Q: The target is a UPF0175 family protein from Saprospirales, and the sequence here may be only one domain of it. The binder is a 79-residue helical minibinder. Which surface does it cover?
Target: MLIEIPDAIIRQANVSEDTVRLQIAITLFQEEIFTLGQASEFLGVPQLIFQKELAKRKISVHYDVEDFREDLKTLRSIA
Starting binder: SSRDERIAEMLYLKMYKMLNLLKSSEDEEIIEEIAKAIASAYRILKSIGEVDEEIIDEMLETIEEHDEELFEEVFELMQ

Computed backbone of the complex, before any changes:
Amino acid sequence: MLIEIPDAIIRQANVSEDTVRLQIAITLFQEEIFTLGQASEFLGVPQLIFQKELAKRKISVHYDVEDFREDLKTLRSIA
Amino acid sequence: SSRDERIAEMLYLKMYKMLNLLKSSEDEEIIEEIAKAIASAYRILKSIGEVDEEIIDEMLETIEEHDEELFEEVFELMQ
Repeated sequence: MLIEIPDAIIRQANVSEDTVRLQIAITLFQEEIFTLGQASEFLGVPQLIFQKELAKRKISVHYDVEDFREDLKTLRSIA
Repeated sequence: SSRDERIAEMLYLKMYKMLNLLKSSEDEEIIEEIAKAIASAYRILKSIGEVDEEIIDEMLETIEEHDEELFEEVFELMQ
């Protein structure tokens, strides 16, 4: 799928392509249309880089006690 | 090594999620377990030489802003 934005509009807004891509990724992630992995793949960056951007903006990623207990098992398998 | 870098990325992603749950939880037992898990993840990162001081400093600052007593506990556990 290809989405065109008229050059005149982009020049008037004075916005970079990188900024547009980031806003799309964040918005679709917050709307639960993109997963963390899909947003990162769309941007072409590692998940950690996208996560760092979310943290700066104080945007939460869903994570509950059951998720934590599973991650504890993973953490113990490394140690 | 490439393996260590992949482990580090996974650990940092989990630590960001753990930090979100820590801030939103009202269960002191869960908060304590998360603090220990974050410290354990840090010690693993240190043992494989993959500490990113910028990320660690950001996380510690976030914990300190949330709960100064908890920050002191996490900092002590990281030693």

A: It covers a mostly helical face of the target. One end, around L48, Q51, K52 and A55, mixes greasy and polar groups. The loop from K58 to D64 carries V61 and Y63. Beyond it lie V65, F68 and L75, with charged R69 and D71 nearby. The binder's helix 1 supplies most of the contacts, and helix 2 covers F68 and the target's tail. These structures, and every effect on binding discussed here, are scores from a prediction model, not laboratory measurements.

Q: Take K14R/L21F/A41E. In the starting design, the first working design, K14 on helix 1 touches the target's D71 and T74 and forms a salt bridge with D71. L21, also on helix 1, sits among Y63, D64, V65 and F68, and A41 on helix 2 grazes L75. Would this variant likely compromise the binder's hold on the target?

A: Yes, the predicted loss is large, and the working design stays. R14 keeps the salt bridge and adds a hydrogen bond to the backbone of D71, while F21 keeps all of L21's contacts. E41 now rests on L75, and a charge against that greasy residue may hurt, but the contacts don't explain so large a drop.

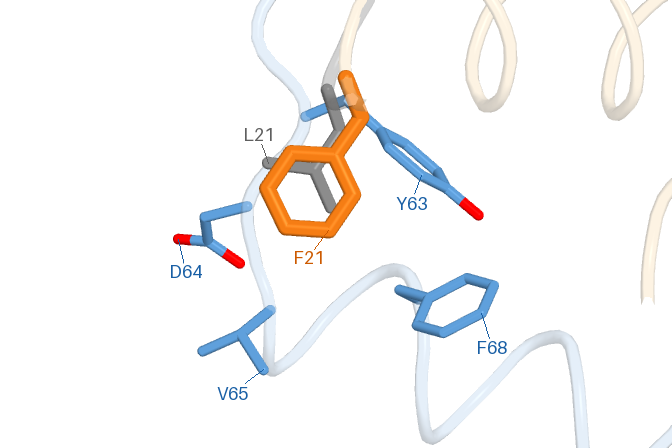
Close-up of L21F, old side chain gray and new one orange, with target residues Y63, D64, V65 and F68 in blue. Throughout, dashed lines are the polar contacts of just the one model drawn; the text follows the consensus of the predictions, so the two can differ.

Q: Next is L11F/L21F/I34M. L11 on helix 1 grazes L75 and I78, L21 has the contacts just described, and I34 on helix 2 covers F68. What does this do to the interaction with the target?

A: It is predicted to loosen it greatly, so nothing is carried forward. F11 gains fuller contact with L75 and I78, and M34 stays on F68, but F21 keeps only Y63 and D64. The whole binder shifts, and M10 and K14 both lose T74. The larger ring at 11 or 21 may force that shift; the variant can't say which.

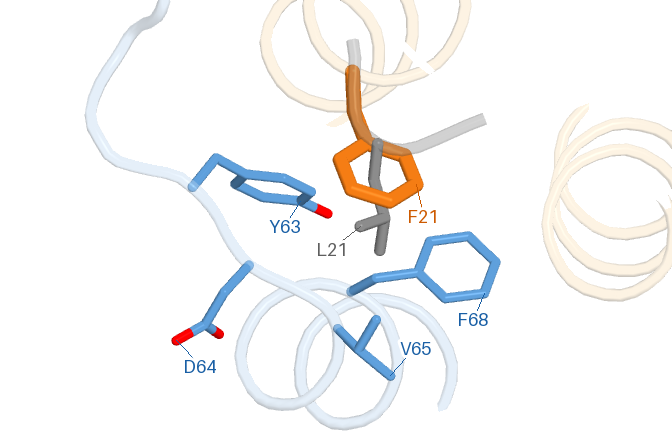
Close-up of L21F, with target residues Y63, D64, V65 and F68.

Q: Consider M18K/N20W/L21F, all on helix 1. M18 touches Y63 and F68, N20 grazes S60 and V61, and L21 is as before. In what direction, if any, would binding move?

A: Sharply downward, by prediction, and the working design is kept. The model settles on no reliable pose, so there are no new contacts to read. M18K probably contributes, since it puts a charge where a greasy side chain met F68.

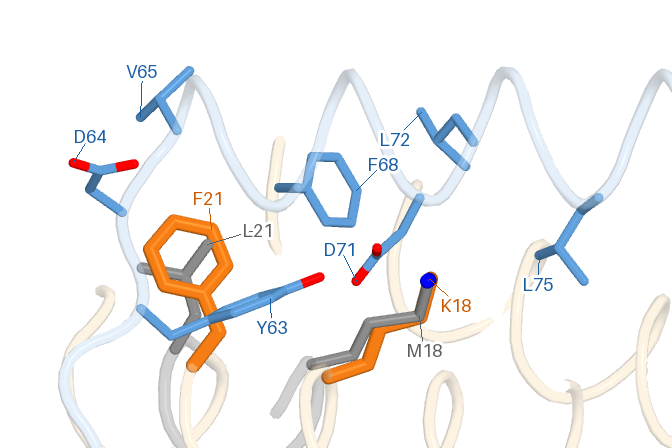
Close-up of M18K and L21F, with target residues Y63, D64, V65, F68, D71, L72 and L75.

Q: Now L13I/N20S/E58D. L13 on helix 1 touches Q47, L48 and Q51, N20 grazes S60 and V61, and E58 on helix 3 grazes A55. How should this variant rank against the working design?

A: Above it, by prediction, so all three replacements are carried forward. I13 keeps Q47 and L48 but gives up Q51. The S20 side chain hydrogen-bonds to the backbone of V61, and D58 has no steady contact. The unchanged E33 on helix 2 gains a salt bridge with the target's R69. The two new polar links may help, though the replacements can't be separated.

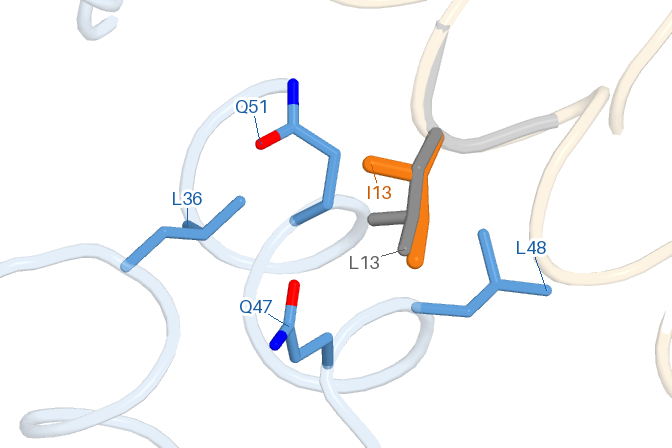
Close-up of L13I, with target residues L36, Q47, L48 and Q51.

Q: I'm deciding whether to order L21W/I30Y/I34F. L21 still touches Y63, D64, V65 and F68; on helix 2, I30 touches V65 and I34 touches F68. Does it bind better or worse than the working design?

A: Worse, according to the model, and the working design stands. W21 touches only S60, Y30 keeps V65, and F34 leaves F68 for a glancing contact with V65. The binder also shifts, with K14 and M15 now reaching F68. Three larger aromatic side chains are probably too bulky for this arrangement.

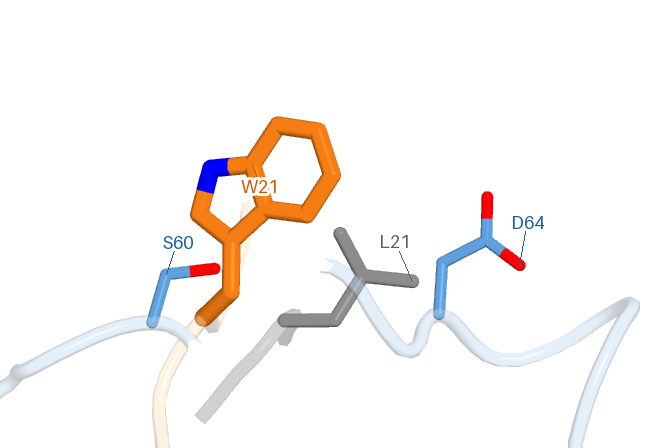
Close-up of L21W, the old binder laid onto the new pose, with target residues S60 and D64.

Q: What does I13A/K17I/A41E do to the strength of the complex? I13 touches Q47 and L48, K17 on helix 1 touches V61 and Y63, and A41 grazes L75.

A: It weakens it greatly, by prediction, so the working design is unchanged. A13 loses L48 but makes a backbone hydrogen bond to Q51. I17 keeps both of K17's contacts, E41 rests on L75, and D58 gains a salt bridge with K52. Y12 loses L48, and M10 and K14 lose T74. The smaller side chain at 13 plausibly costs greasy contact around L48.

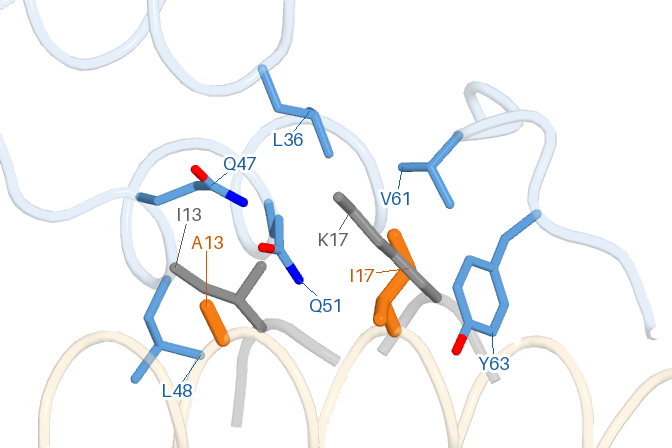
Close-up of I13A and K17I, with target residues L36, Q47, L48, Q51, V61 and Y63.

Q: Would Y16Q/E33V/A37W likely compromise the hold? Y16 on helix 1 spans L48, Q51, K52 and A55. On helix 2, E33 touches F68 and bridges to R69, and A37 touches F68.

A: Yes, and severely, in the model's estimate; the working design stays. No dependable pose emerges, so the new contacts are unknown. Y16Q gives up an aromatic ring and E33V gives up the charge facing R69, and either could matter.

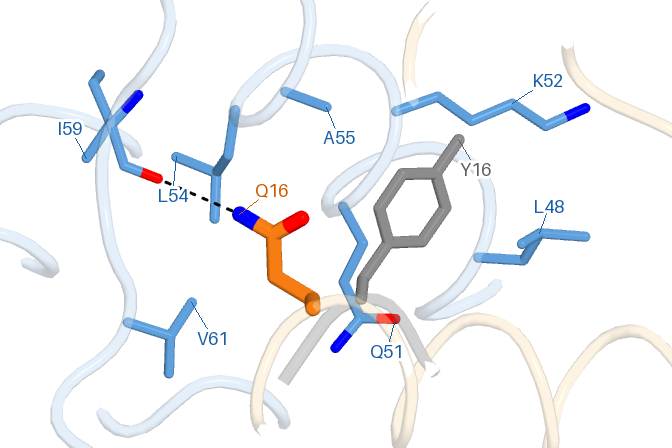
Close-up of Y16Q, with target residues L48, Q51, K52, L54, A55, I59 and V61.

Q: What does E33Q/I34R/E65P do to the interaction? E33 touches F68 and bridges to R69, I34 covers F68, and E65 on helix 3 grazes K58.

A: It is predicted to loosen it greatly, and none of it is kept. Again the model offers no pose to trust. I34R likely hurts by swapping a greasy side chain for a charged one beside F68, and proline at 65 may disturb helix 3.

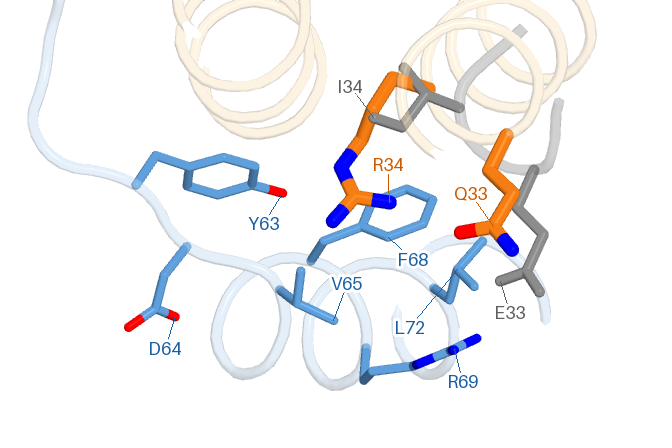
Close-up of E33Q and I34R, the variant laid onto the earlier design's pose, with target residues Y63, D64, V65, F68, R69 and L72.

Q: In what direction would E9K/L21I/I34V move binding? E9 on helix 1 grazes P46, Q47 and L48, L21 touches Y63, D64, V65 and F68, and I34 covers F68.

A: Downward, by prediction, so the working design holds its place. K9 has no steady contact, I21 keeps only Y63 and F68, and V34 stays on F68. Y12 and I13 lose L48, and Y16 loses Q51. Even these modest changes in greasy shape may cost fit, but the share of each is unknown.

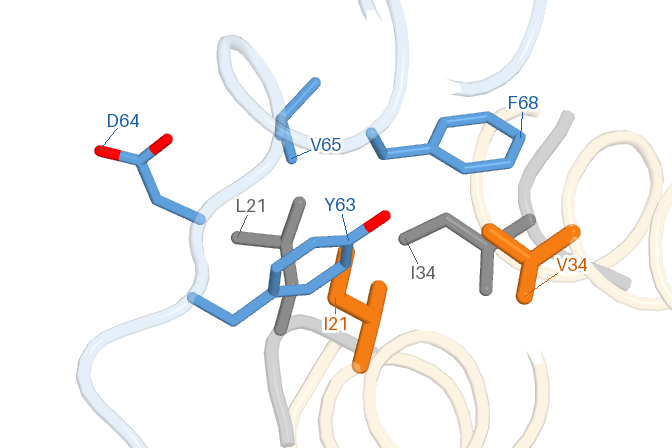
Close-up of L21I and I34V, with target residues Y63, D64, V65 and F68.

Q: How should K14R/M18Y/A41G rank? K14 touches D71 and T74 and bridges to D71, M18 touches Y63 and F68, and A41 grazes L75.

A: Below the working design, by prediction, so it isn't adopted. R14 hydrogen-bonds to the backbone of D71, but the salt bridge is gone. Y18 keeps its contacts and adds L75, G41 touches nothing steadily, and M10 loses T74. The lost charge pairing may outweigh what Y18 gains.

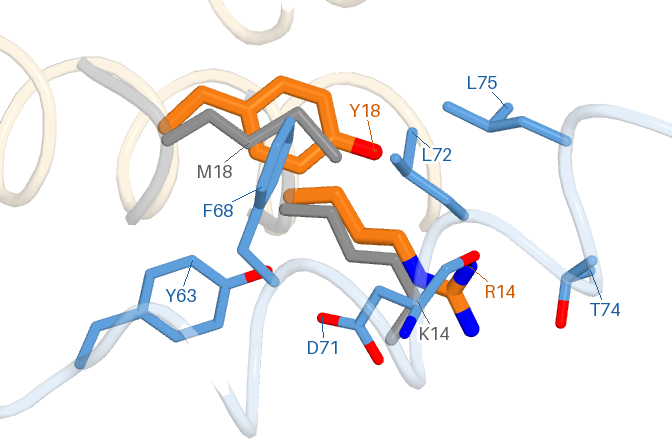
Close-up of K14R and M18Y, with target residues Y63, F68, D71, L72, T74 and L75.

Q: I'm weighing an order for Y16D/E33D/A37S. Y16 spans L48, Q51, K52 and A55, E33 touches F68 and bridges to R69, and A37 touches F68. Better or worse than the working design?

A: Much worse, the model expects, and the working design remains. D16 keeps L48 and hydrogen-bonds to Q51 but loses K52 and A55. D33 and S37 stay on F68, though the bridge to R69 is gone. Y12 loses L48, K17 loses V61 and L21 loses V65. Trading a broad ring for a small charged group at 16 is a likely cause.

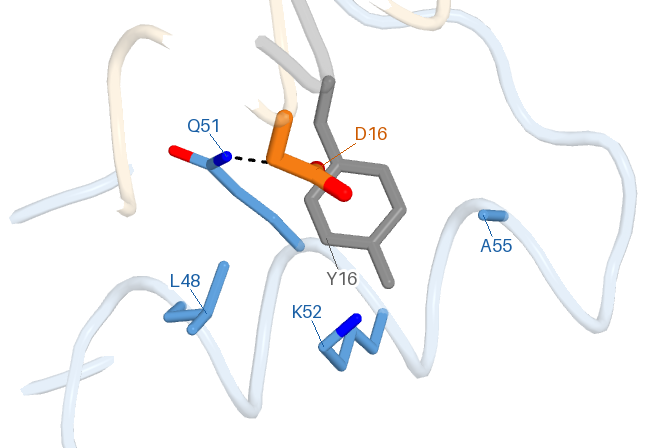
Close-up of Y16D, with target residues L48, Q51, K52 and A55.

Q: What does Y12T/K17E/S20R, all on helix 1, do to the strength of the complex? Y12 touches L48, K17 touches V61 and Y63, and S20 hydrogen-bonds to the backbone of V61.

A: It weakens it greatly, by prediction, so all three are dropped. With no trustworthy pose, the replacements' contacts can't be described. Y12T removes a ring that met L48, which may be part of the loss.

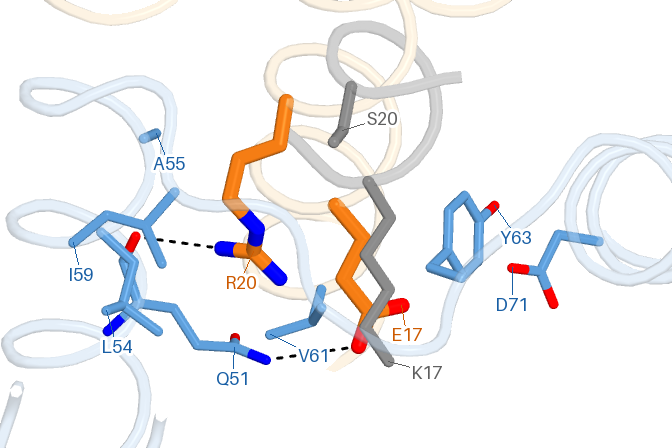
Close-up of K17E and S20R, with target residues Q51, L54, A55, I59, V61, Y63 and D71.

Q: Would S20W/K23Q/A37G likely compromise the hold? S20 hydrogen-bonds to the backbone of V61, K23 near the end of helix 1 has no steady contact, and A37 touches F68.

A: Unlikely; the predicted hold tightens, and all three replacements join the working design. W20 covers S60 and V61, Q23 grazes K58, and G37 only skims F68, L72 and L75. M10 and K14 lose T74, though K14 still bridges to D71. The broad ring at 20 may repay the lost hydrogen bond, but the credit belongs to the set.

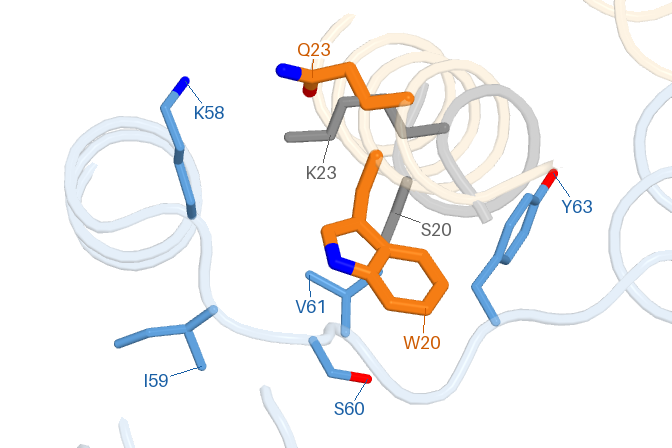
Close-up of S20W and K23Q, with target residues K58, I59, S60, V61 and Y63.

Q: What does Y16F/W20S/E76A do to the interaction? Y16 spans L48, Q51, K52 and A55, W20 covers S60 and V61, and E76 on helix 4 has no steady contact.

A: Nothing notable, by prediction; it comes out about level, and the working design is kept. F16 holds L48 and K52. S20 touches V61 and hydrogen-bonds to its backbone, and A76 still touches nothing steadily. The Q23 side chain now hydrogen-bonds to the backbone of A55 and rests on K58, while I13 trades Q47 and L48 for a backbone hydrogen bond to Q51. F16 keeps the aromatic ring, which may be why so little changes.

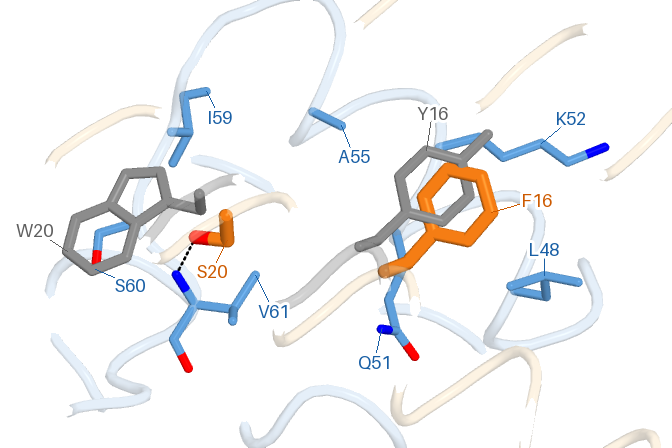
Close-up of Y16F and W20S, with target residues L48, Q51, K52, A55, I59, S60 and V61.

Q: In what direction would K14D/W20Y/I44W move binding? K14 touches D71 and bridges to it, W20 covers S60 and V61, and I44 on helix 2 touches L75, I78 and A79.

A: Sharply downward, by prediction, so the working design stays. D14 sets a negative charge close to the target's negative D71, a probable source of repulsion. Y20 touches I59, S60 and V61, and W44 loses L75. Y16 also loses Q51, and M18 loses Y63.

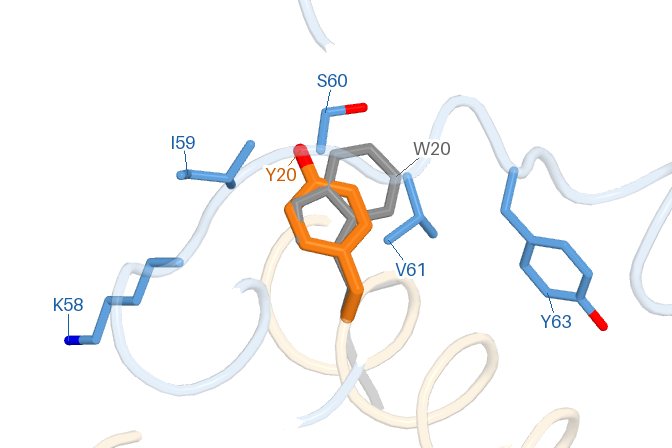
Close-up of W20Y, with target residues K58, I59, S60, V61 and Y63.

Q: How should E9P/Y16R/L21V, all on helix 1, rank? E9 grazes P46, Q47 and L48, Y16 spans L48, Q51, K52 and A55, and L21 touches Y63, D64 and F68.

A: Far below the working design, by prediction, so it is set aside. The model finds no pose worth reading. Proline fits poorly within a helix, and R16 brings a positive charge toward K52; either may contribute.

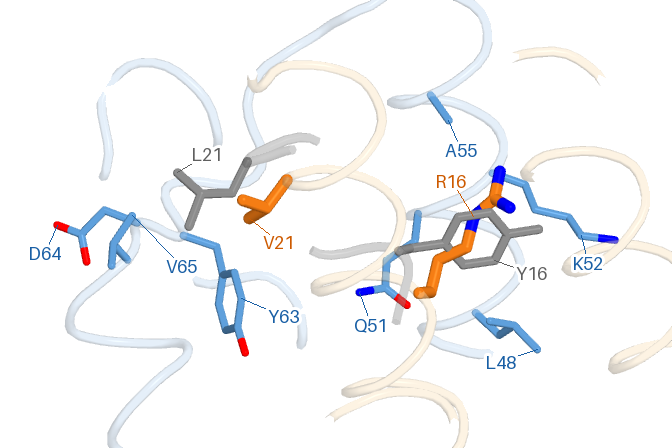
Close-up of Y16R and L21V, with target residues L48, Q51, K52, A55, Y63, D64 and V65.

Q: Which design is best overall?

A: The one carrying L13I/N20S/E58D and then S20W/K23Q/A37G, so position 20 ends as W. It is predicted to bind better than the starting design, with a confidently modelled interface.
Best design: SSRDERIAEMLYIKMYKMLWLLQSSEDEEIIEEIAKGIASAYRILKSIGEVDEEIIDDMLETIEEHDEELFEEVFELMQ

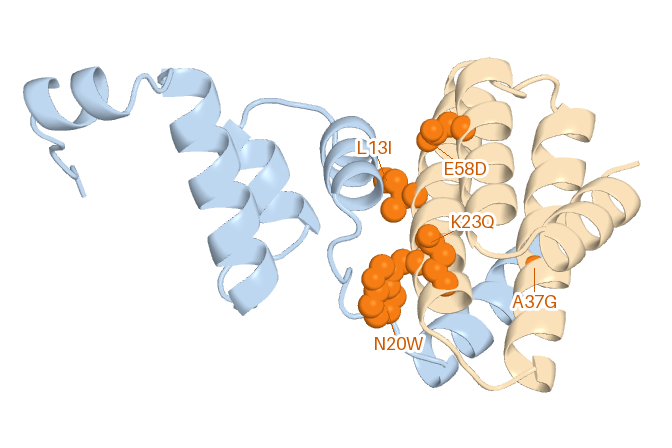
The whole complex, target pale blue and binder pale orange, with side chains that differ from the start as orange spheres.

Q: So what does this target want from a binder?

A: The predictions favor a greasy helix 1 with well-placed charge. Position 16 wants an aromatic ring over L48 and K52: F comes out level in its set, while the sets with Q, D or R fall far. Position 21 seems to want L beside Y63 and F68, since every set with F, W, I or V loses, though none tests it alone. M18 suits Y63 and F68, and I13 and Y12 suit L48.

At 14, keep a positive charge for D71. K is the safer choice, as both sets with R lose and D invites repulsion. Position 20, by S60 and V61, accepts W or S in the stronger sets, while R and Y appear only in losing ones.

On helix 2, keep I30 on V65, I34 and E33 by F68, and I44 by L75 and I78. Small residues suit 37 and 41: G37 is in the best design and A41 is unchanged, though small size alone didn't rescue S37 or G41. Avoid charge against the greasy patches, proline within helices, and extra bulk where the fit is already close. Most replacements were tried in groups, so these are leanings, not proofs.